Minibinder variants against a bacterial DUF86 domain-containing protein

The binder covers a mostly helical surface of its target, a bacterial DUF86 domain-containing protein, where charged side chains lie among aliphatic and aromatic ones. It is a helical minibinder of 72 residues. Every complex here is modeled, and every binding outcome is predicted from those models rather than measured.

Target sequence: MKDDRLYAVHVRESIEKIESYTREGKKTFLADSKTQDAVVRNLQILAESSKRLSDGLKARHAQIDWSSIAGFRNVAVHEYLGIDLGQIWDIVERDLPPLKKAIADILKQLGVT

Starting binder: WFDEEMERRAGKLSPKDAREAKRLKAKVDEALDKFHKAGDEKKLFAYLEELFAALHRLGDYLAEKEEERRRQ

Each variant is compared with its parent, the best design so far. Mutations are always in the binder, and target residues are marked as such.

1. Is the variant with His36 to Glu and Phe45 to Tyr predicted to improve on the starting design? Result: No, it is about on par, so the start remains the parent. The mutations add an acid to helix 2 and a hydroxyl to helix 3, but neither design docks reliably enough to compare contacts.

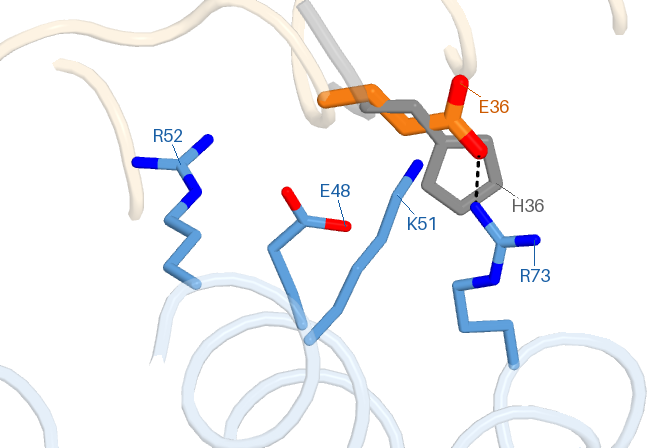
His36 to Glu near target Glu48, Lys51, Arg52 and Arg73, with the old side chain gray, the new one orange and target residues blue. Only one of the repeated predictions is pictured each time, with dashes for its possible hydrogen bonds; the description keeps to bonds found in a majority of the models.

2. Is predicted binding preserved with Trp1 to Ser and Phe52 to Leu? Result: No, it is reduced. Aromatic rings disappear from the N-terminus and helix 3. The binder's placement stays uncertain, and neither mutation can be singled out.

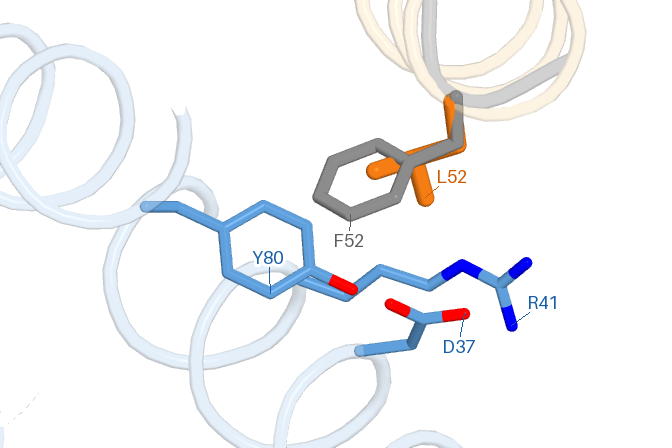
Phe52 to Leu near target Asp37, Arg41 and Tyr80, with the parent overlaid on the new pose.

3. Should Phe35 to His with Leu44 to Tyr be considered a gain-of-binding variant? Result: No, it is predicted to lose binding. Hydrophobic side chains in helices 2 and 3 become more polar, but there are no dependable contacts to explain the loss.

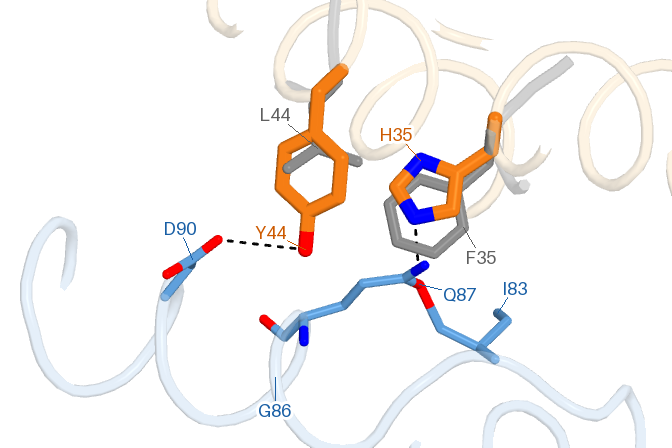
Phe35 to His and Leu44 to Tyr near target Ile83, Gln87 and Asp90, with the parent overlaid on the new pose.

4. Is Trp1 to Ser with Phe52 to Glu expected to keep, gain or lose binding? Result: It is likely to lose binding. Alongside Ser1, an acid at position 52 falls short of the parent, as leucine does, and the docking remains unresolved.

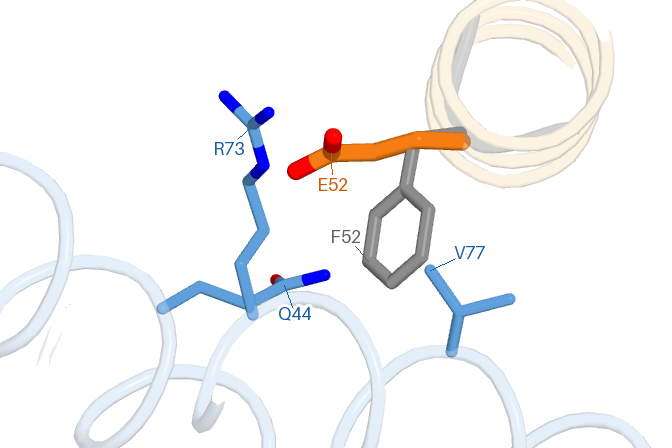
Phe52 to Glu near target Gln44, Arg73 and Val77, with the parent overlaid on the new pose.

5. Would Arg9 to Gln with Phe35 to Ile make a stronger or weaker candidate? Result: Weaker, the prediction suggests. Helix 1 loses a positive charge and helix 2 trades a ring for a branched side chain. The model is too uncertain to show why this hurts.

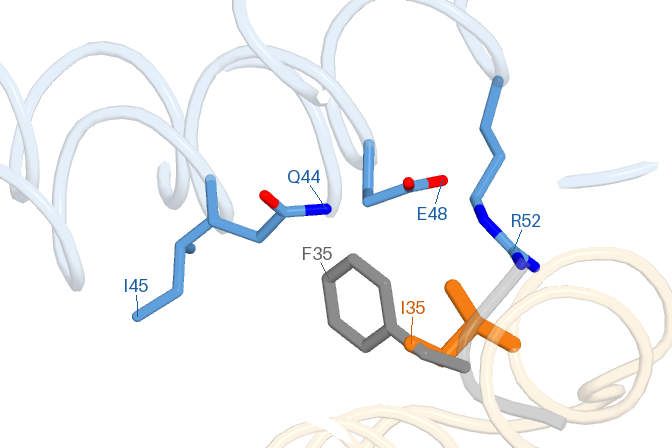
Phe35 to Ile near target Gln44, Ile45, Glu48 and Arg52.

6. Is Met6 to Phe with Leu55 to Ala an improvement over the parent? Result: Yes, a predicted improvement, and both mutations carry forward. The binder now takes a defined position. Phe6 in helix 1 grazes target Leu81, while Ala55 in helix 3 lightly meets target Ala76 and Tyr80. The smaller alanine may let its helix settle closer, though either mutation could be responsible.

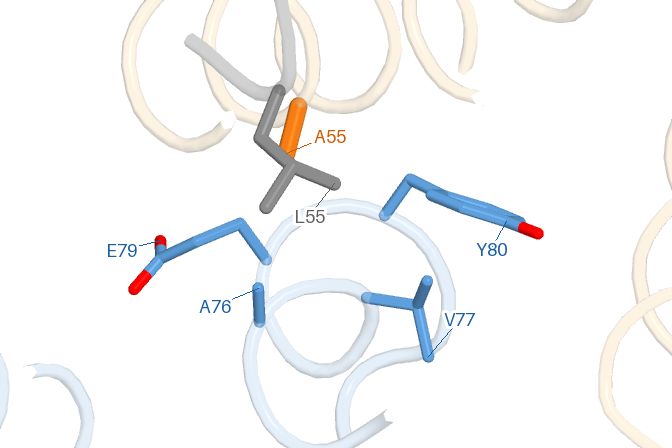
Leu55 to Ala near target Ala76, Val77, Glu79 and Tyr80.

7. Is binding preserved with His36 to Asp? Result: No, predicted binding is greatly reduced. In the parent, His36 in helix 2 rests against target Arg73, hydrogen-bonds to it, and makes a backbone hydrogen bond with target Arg52. An acid might seem suited to these arginines, yet the variant no longer docks reliably, suggesting that this parent depends on the histidine's contacts.

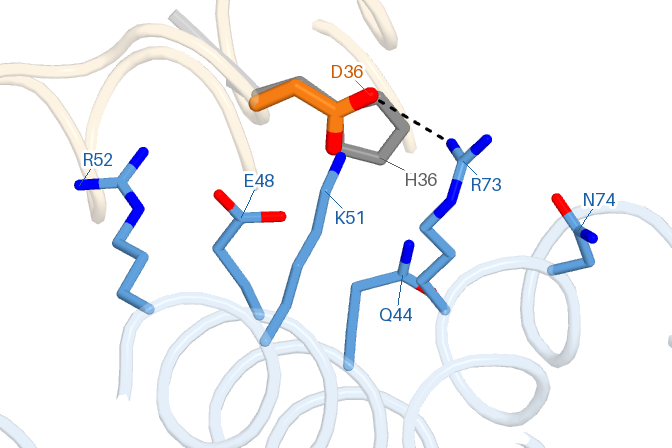
His36 to Asp near target Glu48, Lys51, Arg52 and Arg73.

8. Is Phe35 to Ile with His36 to Asp expected to keep, gain or lose binding? Result: It is likely to gain binding, and it becomes the parent. Phe35 lies against target Gln44, Ile45 and Glu48; of these, Ile35 meets only Glu48, while keeping the backbone hydrogen bond to target Arg52. Asp36 replaces the histidine's contacts with salt bridges to target Lys51 and Arg73, despite the nearby negative charge of target Glu48. Only Ile35 separates this variant from variant 7, so the smaller neighbor may let the aspartate reach its partners.

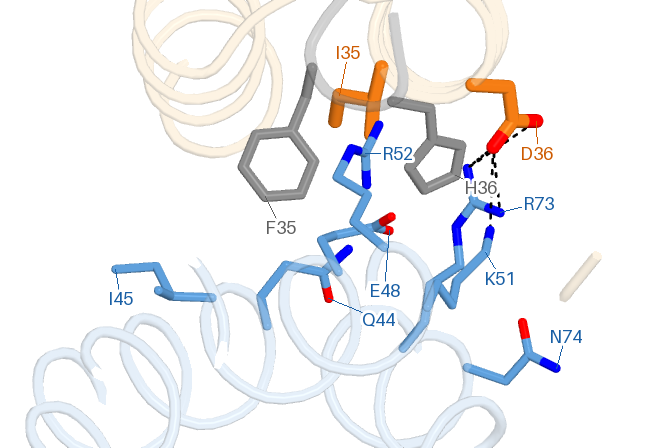
Phe35 to Ile and His36 to Asp near target Glu48, Lys51, Arg52 and Arg73.

9. Would Ala38 to Tyr with His56 to Arg make a stronger or weaker candidate? Result: Weaker, as modeled. Ala38, in a loop, brushes target Arg52, whereas Tyr38 finds no lasting partner. In helix 3, His56 hydrogen-bonds to target Asp37 and leans on target Tyr80; Arg56 forms a salt bridge with that aspartate but approaches the positive target Arg41. Binder Glu41 also loses its hold on target His10. These costs may outweigh the new bridge.

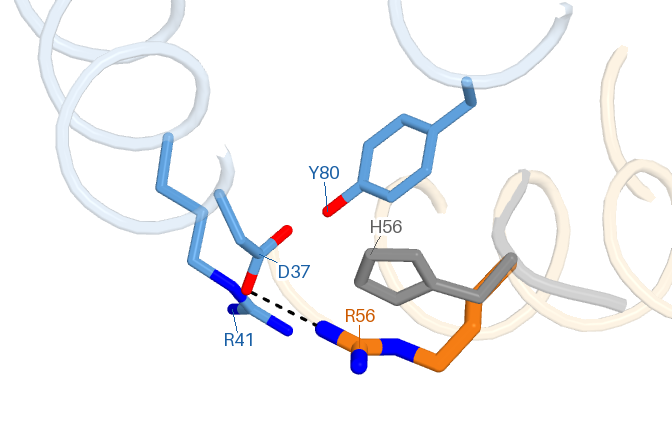
His56 to Arg near target Asp37, Arg41 and Tyr80.

10. Is Glu41 to Tyr an improvement over the parent? Result: No, it is predicted to be a large step backward. Both side chains, early in helix 3, contact target Leu6 and hydrogen-bond to target His10. Tyrosine adds packing against target Tyr7 but loses the backbone hydrogen bond to it, and binder Leu32 loses its own to target Arg73. The bulky ring may shift the binder, although these differences hardly explain so large a drop.

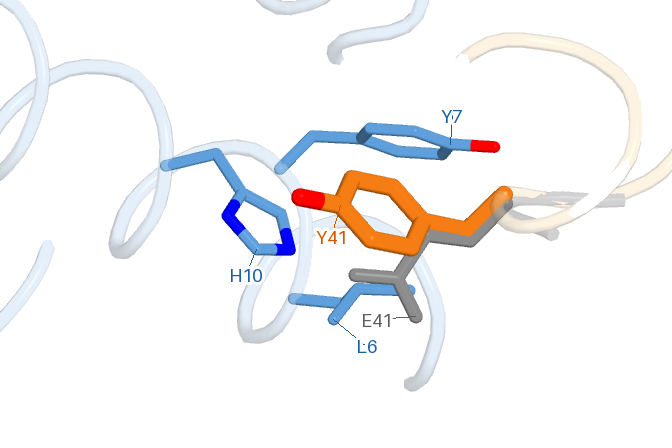
Glu41 to Tyr near target Leu6, Tyr7 and His10.

11. Is binding preserved with Ile35 to Ser? Result: No, computed binding is reduced. Serine keeps the backbone hydrogen bond to target Arg52 but gives up isoleucine's packing against target Glu48. New backbone hydrogen bonds nearby do not compensate, which suggests this position needs some nonpolar bulk.

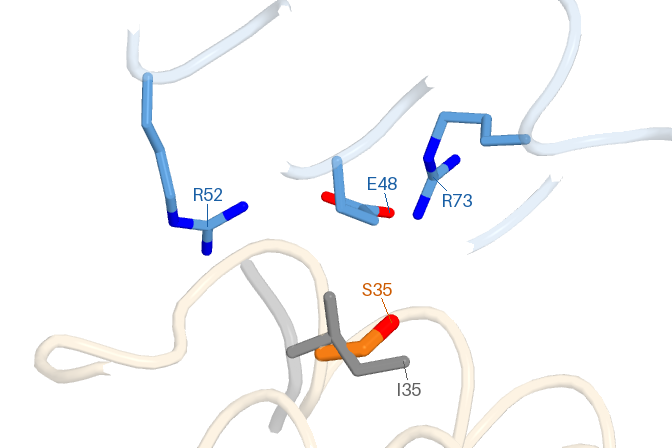
Ile35 to Ser near target Glu48, Arg52 and Arg73.

12. Should Phe52 to Gln be considered a gain-of-binding variant? Result: No, it is expected to lose binding. The phenylalanine lies against target Arg41 and Gln44, whereas glutamine contacts and hydrogen-bonds to target Tyr80. Binder Leu51 also parts from target Gln44. A ring probably covers the carbon-rich stems of these target side chains better than an amide can.

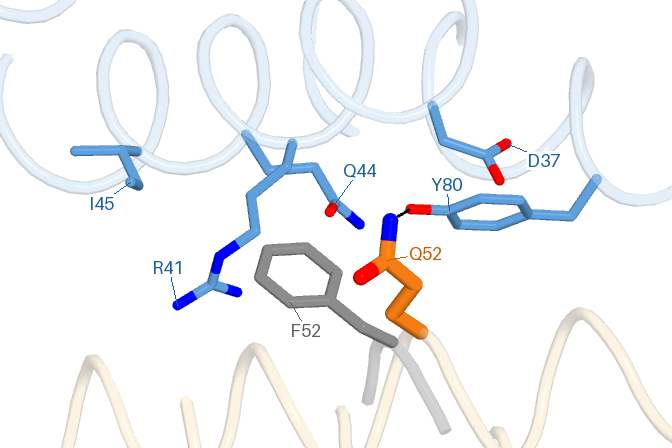
Phe52 to Gln near target Arg41, Gln44 and Tyr80.

13. Is Leu44 to Tyr with Phe52 to Ile expected to keep, gain or lose binding? Result: A large loss is likely. In the parent, Leu44 nestles against target Glu48 and Arg52, and Phe52 covers target Arg41 and Gln44. The variant has no dependable placement. Crowding at 44 or poorer coverage at 52 could each contribute.

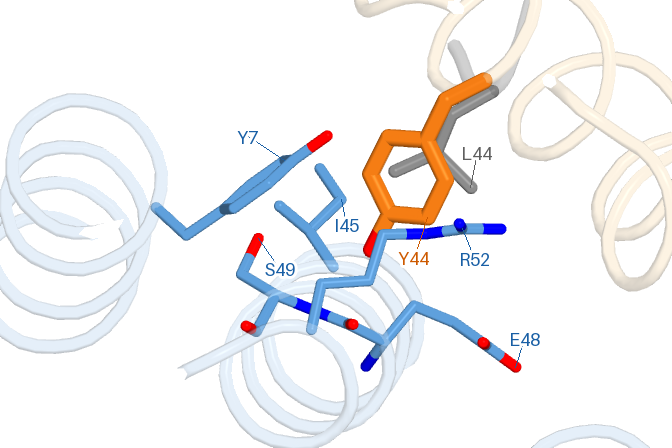
Leu44 to Tyr near target Tyr7, Ile45, Glu48 and Arg52.

14. Would Trp1 to Ser make a stronger or weaker candidate? Result: Much stronger, by prediction, and it becomes the parent. Either residue only skims target His78. Elsewhere, binder Leu32 and Leu51 gain packing against target Val77 and Tyr80, respectively, while hydrogen bonds to target Arg73 and Asp37 and a salt bridge to target Arg41 disappear. The local contact does not explain the gain; removing the large terminal ring may let the binder reseat. The same mutation appears in variants 2 and 4, but on another parent and with Phe52 replaced.

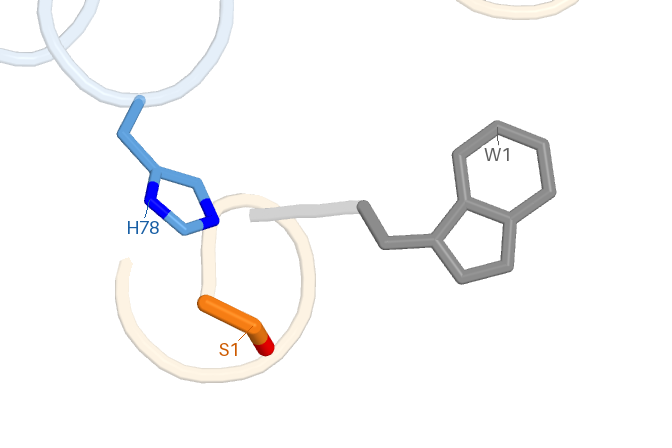
Trp1 to Ser near target His78, with the parent overlaid on the new pose.

15. Is Phe45 to Ser with Leu58 to Val an improvement over the parent? Result: No, predicted binding falls sharply. Toward opposite ends of helix 3, Phe45 presses on target His10 and Ile45, and Leu58 on target Leu81. With both shortened, the binder finds no clear position, plausibly because it loses hydrophobic contact.

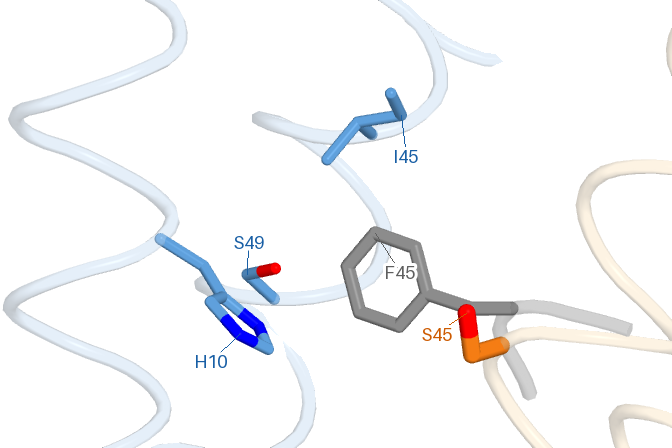
Phe45 to Ser near target His10, Ile45 and Ser49.

16. Is binding preserved with Asp40 to Met and Leu48 to Tyr? Result: No, modeled binding is far lower. The parent's loop residue Asp40 makes only glancing contact with target Tyr7, while Leu48 in helix 3 sits against target Ile45. The variant cannot be placed reliably. Tyrosine may be too large or polar for that spot, but its effect is not separated from methionine's.

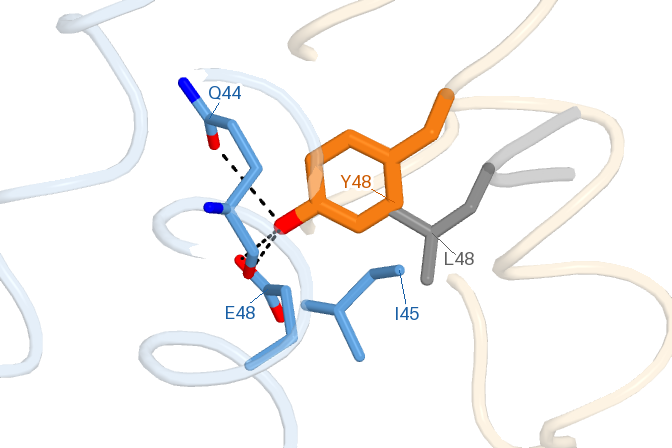
Leu48 to Tyr near target Gln44, Ile45 and Glu48.

The best design overall is variant 14, predicted to bind far better than the start. It carries Trp1 to Ser, Met6 to Phe, Phe35 to Ile, His36 to Asp and Leu55 to Ala.

Final binder: SFDEEFERRAGKLSPKDAREAKRLKAKVDEALDKIDKAGDEKKLFAYLEELFAAAHRLGDYLAEKEEERRRQ

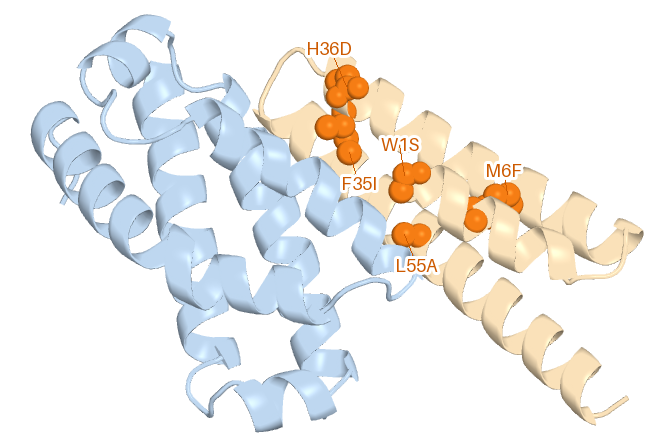
The final complex, with the target pale blue, the binder pale orange and side chains that differ from the start as orange spheres.

What does this target want from a binder? The predictions favor a hydrophobic face on helix 3: Leu44 against target Arg52, Phe45 and Leu48 around target Ile45, Leu51 and an aromatic Phe52 across target Gln44 and Tyr80, a small Ala55 beside that tyrosine, and Leu58 on target Leu81. Glu41 ties one end of this helix to target Tyr7 and His10 through hydrogen bonds.

On helix 2, they favor Leu32 against target Val77, and a branched, nonpolar Ile35 paired with an acidic Asp36 that reaches target Lys51 and Arg73. On helix 1, Phe2, Glu5 and Arg9 gather around target Leu81, preceded by serine rather than tryptophan at position 1.

They disfavor Asp36 next to Phe35, serine at 35, tyrosine at 41 and glutamine at 52. Tyrosine at 44 or 48 and smaller side chains at 45 and 58 also look risky, though that evidence comes only from paired mutations.